# Mutational analysis of a nanobody designed against a cupin domain-containing protein

The target was a cupin domain-containing protein.

Target sequence: MHITRLADAKPFDPPGHRGVGPVRLQGGETAPTEGITVALSHYLPGGQAEMAPQPAETVYVVVAGELVVISEGTEETLRLYDSAHFTAGTLRQVTNRTQLPASILVIRPTGG

Starting nanobody (VHH) sequence: EVQLVESGGGLVQAGGSLRLSCVASGITGRLKYMAWYRQPPGNERDWVATILDVKTVYADSVKGRFTVSRDNAKNTLYLQMNSLEPEDTATYYCWDYDYEIWGQGTLVTVSS

Predicted complex (target, then binder):
Amino acid sequence: MHITRLADAKPFDPPGHRGVGPVRLQGGETAPTEGITVALSHYLPGGQAEMAPQPAETVYVVVAGELVVISEGTEETLRLYDSAHFTAGTLRQVTNRTQLPASILVIRPTGG
Amino acid sequence: EVQLVESGGGLVQAGGSLRLSCVASGITGRLKYMAWYRQPPGNERDWVATILDVKTVYADSVKGRFTVSRDNAKNTLYLQMNSLEPEDTATYYCWDYDYEIWGQGTLVTVSS
């Protein structure tokens, strides 16, 4: 068992994100995993992940607030505990259109 | 420590070509999920292309002119840029989705 305490979770700076603060919960160098990575991403009001491809099969789970997801011409609002699945290479945009912070878990396979 | 180092930038006339390299060091496997981004002067980073295991996805603005390739034996990602335009002037960065790191960037200047 490996526990990552939130206070020790390392931030990272993903491309194409504005007003978004992600931390690595499991996976990566300091908490290696065999097949699964987990990040926690916080979106400020107006925060956005720009339209870009998912690098791998990806699941989002909303854990606070709500987020608008746009993919392949479809727009959906995800609220607490709603989840979205994306295949690798699927383009998506994510926006917090509310006046409250929002947060998601981002779950992906490891590279290998 | 994992590091990405870009190279191959420089001054080129419009219509010209350049090949950028991104060399990874300190990794324990092969490069899998990587991207090229660019930051025009005074602007934010824009997505250029993403390489997955067997698929590459390009931004519309570079499709048909830019090609991404990878040499796993050298842990190196390449960006072949053809038919360069002044609007392609930017600092080019590579990004690794698994290690969540940026390179330091390489400047490309396209003169008219």
């Amino acid at each position: 068992m490996h526990i990552t305490r939130l206070a020790d979770a390392k931030p990272f700076d993903p491309p194409g994100h504005r007003g978004v603060g992600p931390v690595r919960l499991q996976g990566g160098e300091t908490a290696p995993t065999e097949g699964i990575t987990v990040a926690l991403s916080h979106y400020l009001p107006g925060g956005q992940a720009e339209m870009a491809p998912q690098p791998a099969e990806t699941v989002y789970v909303v854990v606070a607030g709500e987020l608008v997801v746009i993919s392949e011409g479809t727009e959906e609002t995800l609220r607490l505990y709603d989840s979205a699945h994306f295949t690798a290479g699927t383009l998506r945009q994510v926006t917090n259109r509310t006046q409250l912070p929002a947060s998601i878990l981002v779950i992906r396979p490891t590279g290998g | 420590e994992v590091q990405l180092v870009e190279s191959g930038g420089g001054l080129v006339q419009a219509g010209g070509s350049l090949r950028l390299s991104c060399v990874a060091s300190g990794i324990t496997g092969r490069l899998k999920y990587m991207a090229w981004y660019r930051q025009p002067p005074g602007n934010e980073r824009d997505w250029v292309a993403t390489i997955l295991d067997v698929k590459t996805v390009y931004a519309d603005s570079v499709k048909g002119r830019f090609t991404v390739s990878r040499d796993n034996a050298k842990n190196t990602l390449y960006l072949q840029m053809n038919s360069l335009e002044p609007e392609d002037t930017a600092t080019y960065y590579c990004w690794d989705y698994d290690y969540e790191i940026w390179g330091q960037g390489t400047l490309v200047t396209v003169s008219s």

All structures and binding effects were predicted computationally, and none was measured.

## Positions across the three CDRs

The first mutant carried Y33→F/L52→S, in CDR1 and CDR2 of the binder (each chain is numbered sequentially). Neither original residue had assignable contacts, because the starting design could not be placed reliably on the target. Predicted binding was on par with that of the parent sequence, meaning the best design so far. F33 lay against target P55, A56 and G111, and S52 grazed target P55, but these contacts brought no clear advantage and the mutations were not kept.

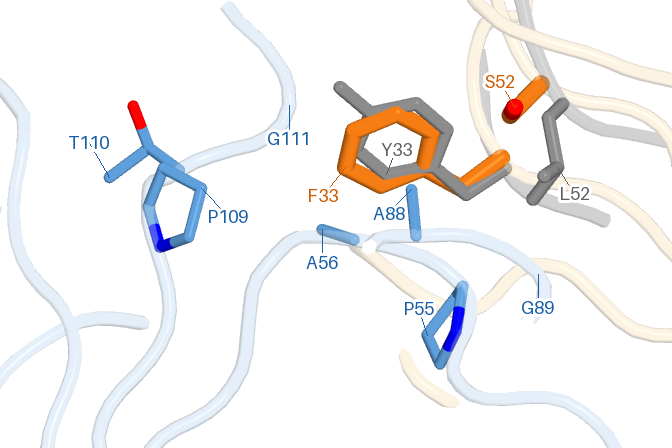
Binder mutations Y33→F/L52→S are shown with old side chains in gray, new ones in orange, and target residues, including P55, A56 and G111, in blue. The close-ups each come from a single predicted structure, whose polar contacts are dashed; the text counts only contacts that most of the models share.

K32→Y/W95→K exchanged a CDR1 lysine for an aromatic residue and a CDR3 tryptophan for lysine, again at positions with unknown partners. In this mutant, the modelled association was weaker than in the parent sequence. No dependable binding geometry emerged to explain the loss.

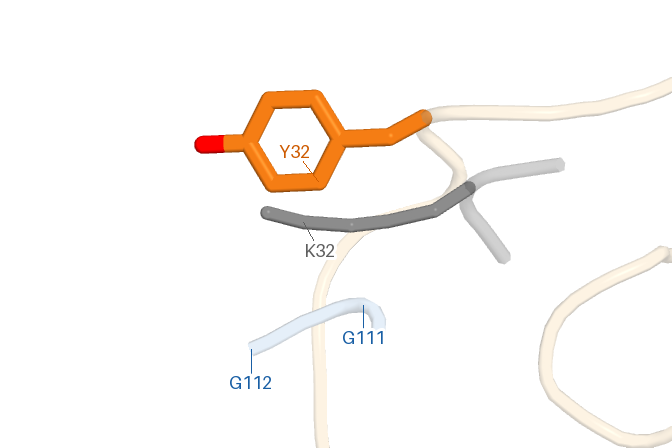
Binder mutation K32→Y is shown with target G111 and G112.

D98→P/E100→A removed two CDR3 carboxylates whose contacts were undefined. After these mutations, the nanobody was predicted to bind more loosely. Its placement stayed uncertain, so lost charge and a proline-constrained backbone were only possible causes.

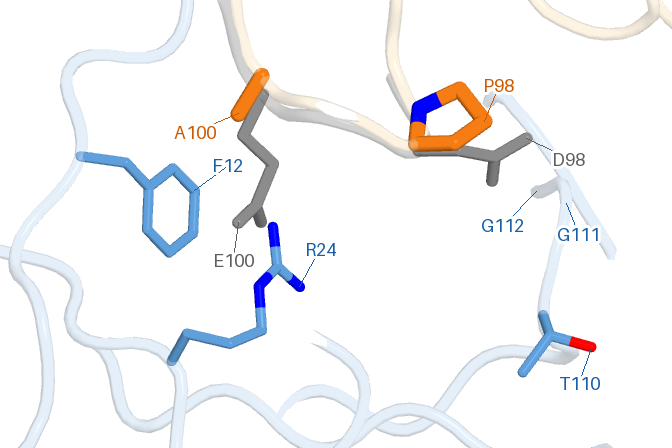
Binder mutations D98→P/E100→A are shown with target F12, R24 and T110 to G112.

K32→T/Y97→F/Y99→R moved a positive charge from CDR1 to CDR3 and replaced two tyrosines of unknown role. Computed binding was essentially unaffected. The mutant had no well-defined orientation on the target and was not retained.

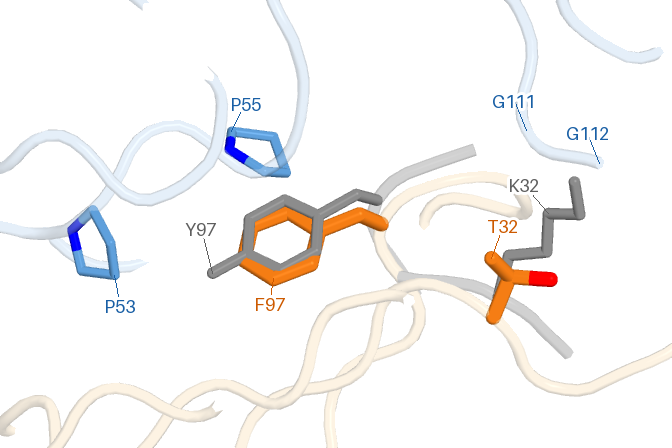
Binder mutations K32→T/Y97→F are shown with target P53, P55, G111 and G112.

Y97→V/D98→E/E100→Q altered three CDR3 residues with no established partners. Against the parent sequence, this mutant was predicted to be the weaker binder. It had lost a ring and a charge, but the model was too uncertain to implicate either.

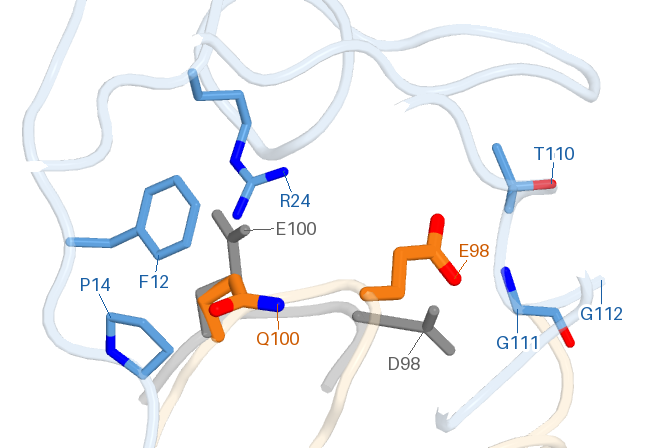
Binder mutations D98→E/E100→Q are shown with target F12, R24, T110 and G111.

Y33→F/V57→I/D98→N made a conservative change in each CDR, still without known contacts. Its computed binding was comparable to that of the parent sequence. None of the new side chains could be located reliably against the target.

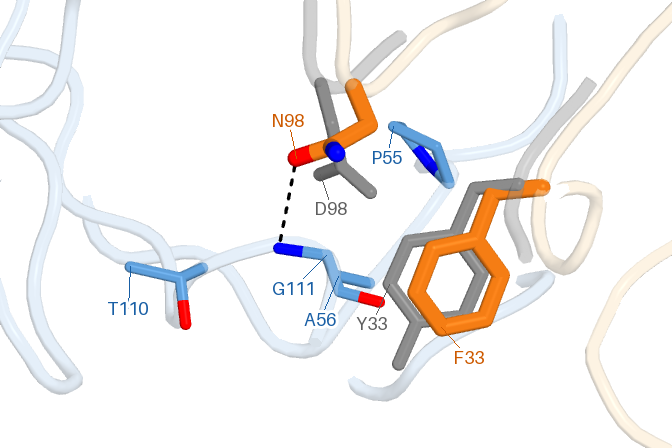
Binder mutations Y33→F/D98→N are shown with target P55, A56, T110 and G111.

V57→I/D98→S revisited two of those positions, this time replacing the aspartate with serine. The modelled association was about as strong as in the parent sequence. The interface again went unresolved, and the starting design remained the parent.

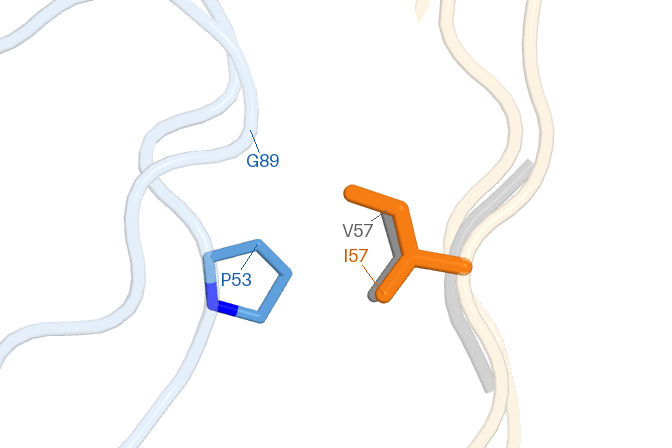
Binder mutation V57→I is shown with target P53 and G89.

L52→G/Y97→F/Y99→R removed a CDR2 side chain and replaced two CDR3 tyrosines, none with defined contacts. After these mutations, the nanobody was predicted to bind far more tightly, and it became the parent sequence. The complex now had a definite geometry. G52 lightly touched target P55, while F97 packed against that proline and made a backbone hydrogen bond to target R108. R99 formed a salt bridge with target E29. The same CDR3 pair had brought no gain alongside K32→T with L52 intact, suggesting that removal of the leucine made room for target P55, although L52→G was never tested alone.

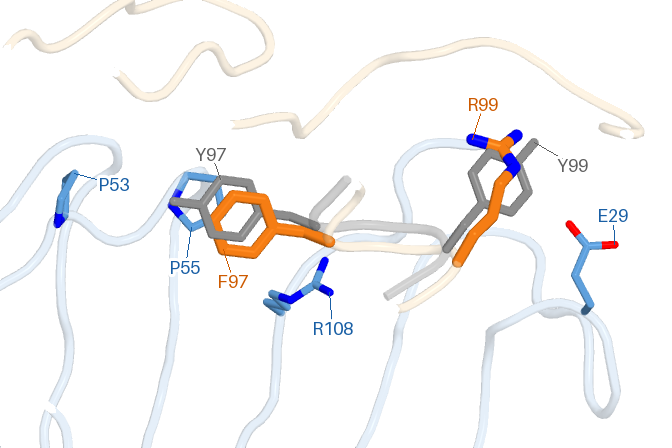
Binder mutations Y97→F/Y99→R are shown with target E29, P53, P55 and R108.

K32→Y/F97→Y/D98→E altered residues facing the target's C-terminal segment. K32 had rested on target G111, F97 had engaged target P55 and R108, and D98 had formed a salt bridge with R108 and a hydrogen bond to the G111 backbone. Predicted binding suffered. Y32 and Y97 kept the packing, and E98 met target T110 while retaining the G111 bond, but both links to R108 disappeared. The added hydroxyl at 97 or the longer acid at 98 may have displaced CDR3.

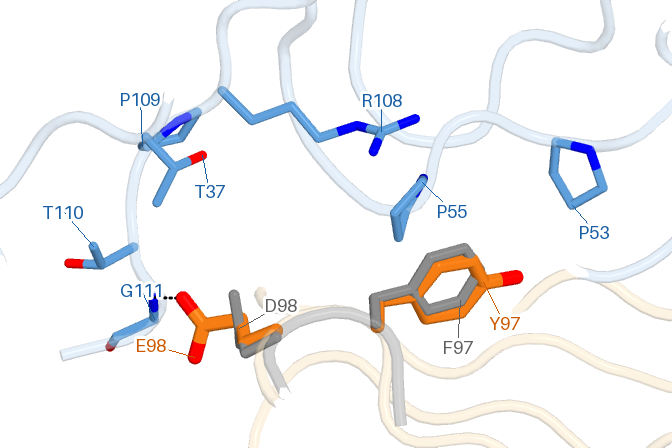
Binder mutations F97→Y/D98→E are shown with target P55, R108, T110 and G111.

## Binder position 33 and CDR2 around target P55

Y33→T/T50→S/D53→N changed binder residues surrounding target P55. Y33 had packed against target P55, A56, T110 and G111, T50 had contacted P53 and P55, and D53 had only brushed P55. Compared with the parent sequence, the mutant was predicted to be a much weaker binder. It no longer adopted a reliable orientation, plausibly because the smaller side chains could not cover the prolines or reach the target's C-terminal segment.

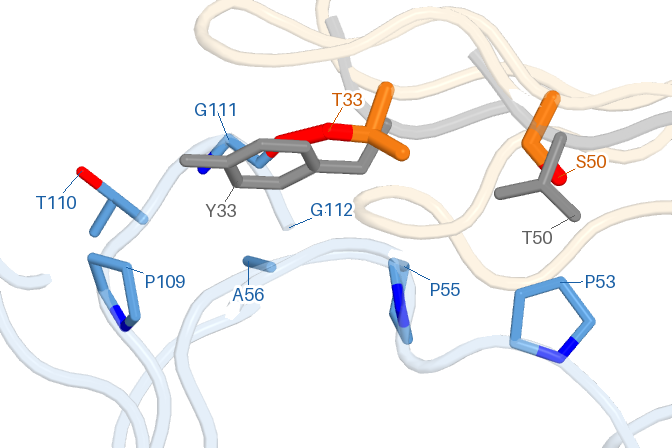
Binder mutations Y33→T/T50→S are shown with target P53, P55, A56, T110 and G111.

Y33→H/G52→T/D53→Y replaced the same tyrosine and enlarged two residues that had skimmed target P55. Its computed binding was far weaker than that of the parent sequence. No trustworthy contacts remained to inspect. Crowding near P55 and poorer packing by the smaller, more polar histidine were both possible explanations.

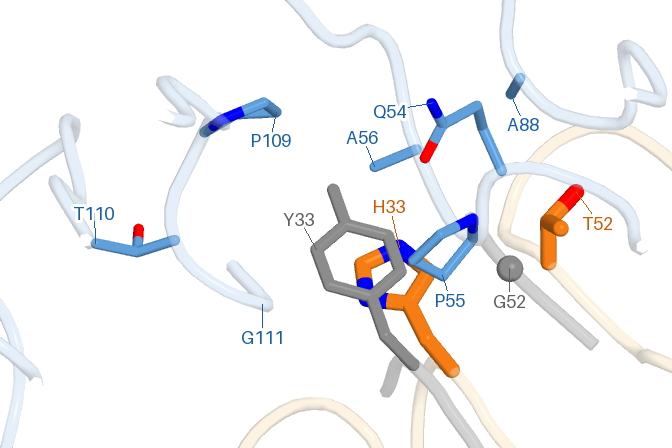
Binder mutations Y33→H/G52→T are shown with target Q54, P55, A56 and G111.

Y33→L/T50→N/K55→I changed two residues that had packed against target P55, plus a lysine in marginal contact with target A88. The modelled association was much weaker than in the parent sequence. L33 touched target P55 and G112, N50 touched P55, and I55 packed against A88. Binder K32 and D53 gained contacts with target T110 and G111, respectively, but W95 left target D13, and F97 and D98 lost their bonds to target R108. The nanobody appeared to have shifted at the expense of CDR3.

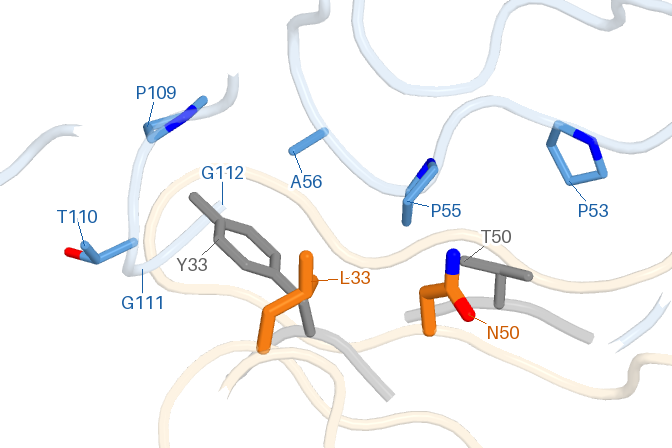
Binder mutations Y33→L/T50→N are shown with target P53, P55, A56 and G112.

Y33→W/T50→V/E100→R combined changes to the same two proline-facing residues with a charge reversal at E100, which had contacted target F12 and formed a salt bridge with target R24. After these mutations, the nanobody was expected to bind far more loosely. Its position on the target became indeterminate. Repulsion between binder R100 and target R24 could have contributed, as could the bulk of tryptophan.

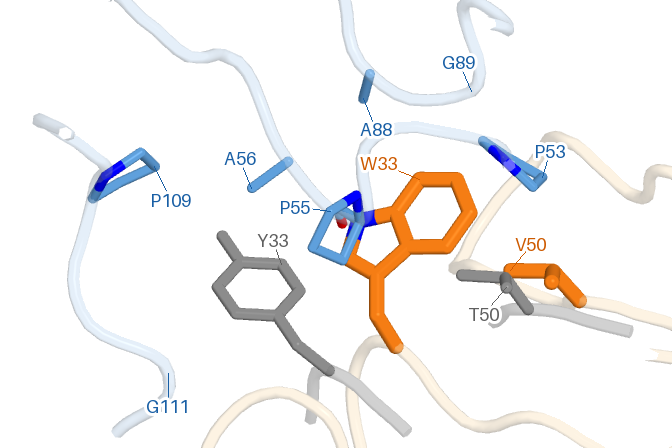
Binder mutations Y33→W/T50→V are shown with target P53, P55, A56 and G111.

## Contacts near target R24, A88 and G111

K32→Y/E100→Q replaced the lysine lying on target G111 and neutralized the glutamate paired with target R24. Computed binding suffered greatly. Y32 still met G111 and Q100 still packed against target F12 and R24, but the R24 salt bridge was gone, as were the bonds from F97 and D98 to target R108. Those losses may have mattered together. Every mutant containing K32→Y had fared worse in the predictions, so the result could not be assigned to the missing charge alone.

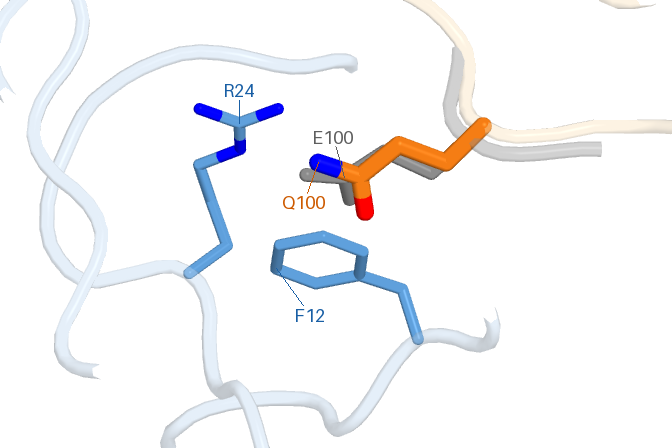
Binder mutation E100→Q is shown with target F12 and R24.

R30→G/K55→G removed two basic side chains. R30 had made no persistent target contact, and K55 had only grazed target A88. Relative to the parent sequence, this mutant was predicted to be the stronger binder, and both mutations were carried forward. Neither glycine held a steady contact. Instead, binder D53 gained a backbone-to-backbone hydrogen bond with target P55 and packing against A56, and V54 settled on target A88, while V57 left target G89. The glycines may have let CDR2 seat more closely, although reduced positive charge could also have helped.

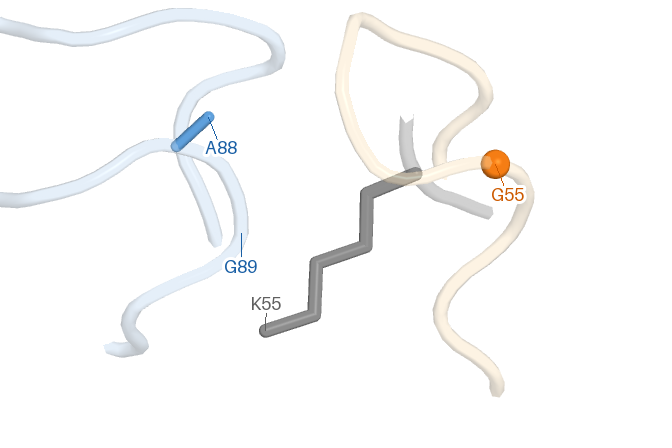
Binder mutation K55→G is shown with target A88 and G89.

## CDR3 and neighbouring loops around target P55 and R108

Y33→K/F97→V/D98→Y replaced the two aromatic residues against target P55 and the aspartate that engaged target R108, T110 and G111. Its predicted binding was far weaker than that of the new parent sequence. The complex could not be modelled with confidence. Aromatic rings pack well against proline, so their removal was a plausible cause, possibly compounded by loss of the acid.

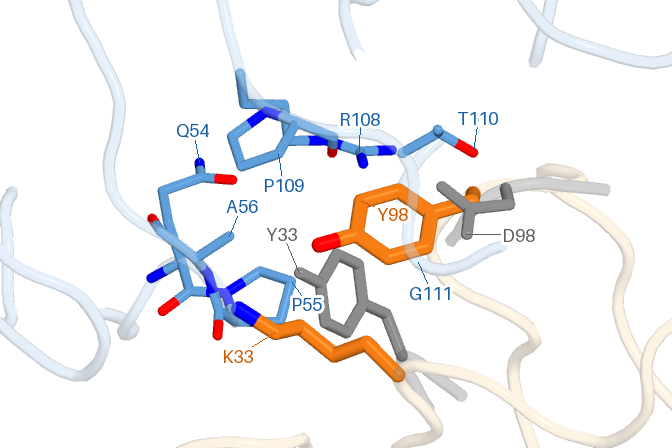
Binder mutations Y33→K/D98→Y, superimposed on the parent's pose, are shown with target P55, A56, R108, T110 and G111.

R99→D/E100→V changed an arginine that by now only brushed target E29, and the glutamate that contacted target F12 and R24. The modelled association was about as strong as in the parent sequence, which was retained. D99 hydrogen-bonded to the E29 backbone and V100 packed against F12. The salt bridges to target R24 and R108 were lost, along with the F97 backbone bond. New packing of binder V2 and T28 on target E29, and of Y33 on target P109, may have compensated, suggesting that the salt bridges were not indispensable.

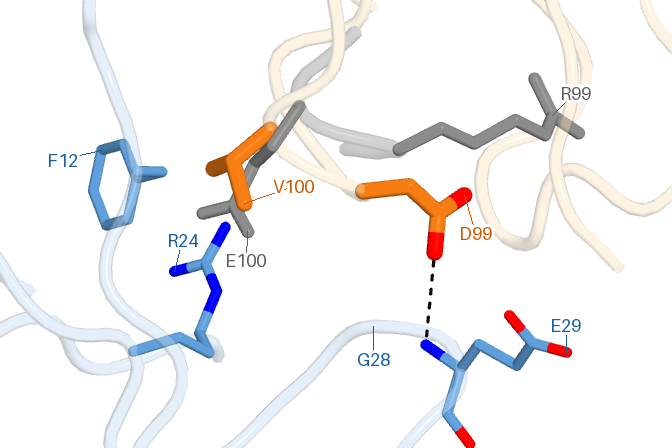
Binder mutations R99→D/E100→V are shown with target F12, R24, G28 and E29.

V54→I/F97→L/D98→F enlarged the valine on target A88 and replaced both residues bonded to target R108. After these mutations, the nanobody was predicted to bind much more loosely. No reliable arrangement was found, leaving the cause uncertain. As with Y33→K/F97→V/D98→Y, an aliphatic residue at 97 together with a bulky ring at 98 may have fitted poorly between target P55 and R108.

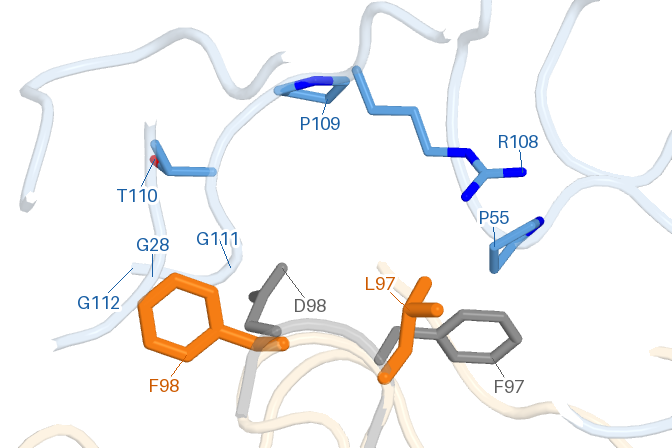
Binder mutations F97→L/D98→F are shown with target P55, R108, T110 and G111.

Y33→W/G52→L/V57→Q enlarged the tyrosine spanning target P55 and G111, the glycine beside P55, and the valine on target P53. Predicted binding suffered severely. W33 kept the tyrosine's partners and added target P109, L52 packed against P55, and Q57 retained P53 while hydrogen-bonding to the target G89 backbone. Binder D98 also gained packing on G111. However, binder T50 lost its contact with P55, and D53 lost both its backbone bond to P55 and its packing on A56. The added bulk probably pushed part of CDR2 away, outweighing the new contacts.

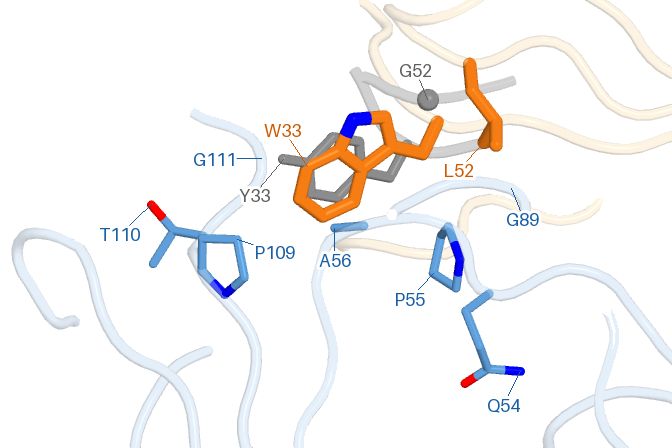
Binder mutations Y33→W/G52→L are shown with target P55, A56, P109 and G111.

## The complete interface

The best design carried R30→G/L52→G/K55→G/Y97→F/Y99→R. It had a confidently modelled interface and was predicted to bind far better than the starting nanobody.

Final sequence: EVQLVESGGGLVQAGGSLRLSCVASGITGGLKYMAWYRQPPGNERDWVATIGDVGTVYADSVKGRFTVSRDNAKNTLYLQMNSLEPEDTATYYCWDFDREIWGQGTLVTVSS

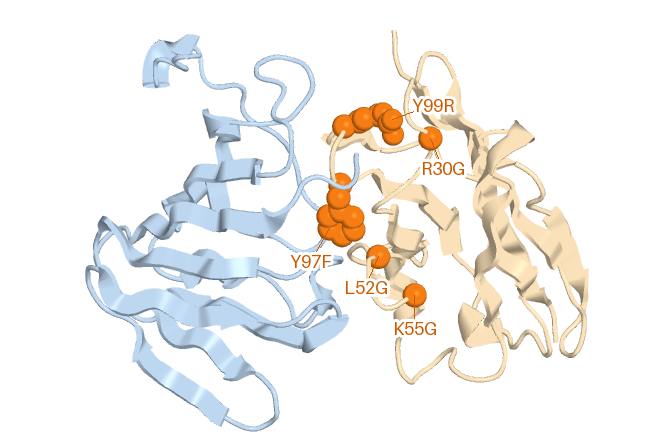
The final complex is shown with the target in pale blue, the binder in pale orange, and side chains that differ from the start as orange spheres.

The predictions favored a binder that enclosed target P55 with aromatic side chains at positions 33 and 97 and a closely seated CDR2. Tyrosine at 33 also reached target A56, T110 and G111. In CDR2, the favored combination had glycines at 52 and 55 (the latter introduced with glycine at 30), the D53 backbone bonded to target P55, and compact side chains for packing: T50 and V57 on target P53, and V54 on target A88.

Elsewhere, the favored design placed a short acid at 98 against target R108, and K32 against target G111. E100 met target F12 and R24, although valine there was tolerated together with aspartate at 99. Binder W95 and the framework aromatics Y37 and W102 covered the target's D13 to P15 loop, a patch that the mutants scarcely probed.

The predictions disfavored combinations that put bulk at 52, tyrosine at 32 or a ring at 98, or that replaced Y33 or F97 once the interface had formed. Because every mutant carried several mutations, these preferences remained inferences about individual positions. Overall, the models favored a close backbone fit around target P55 over extra contacts made by larger side chains.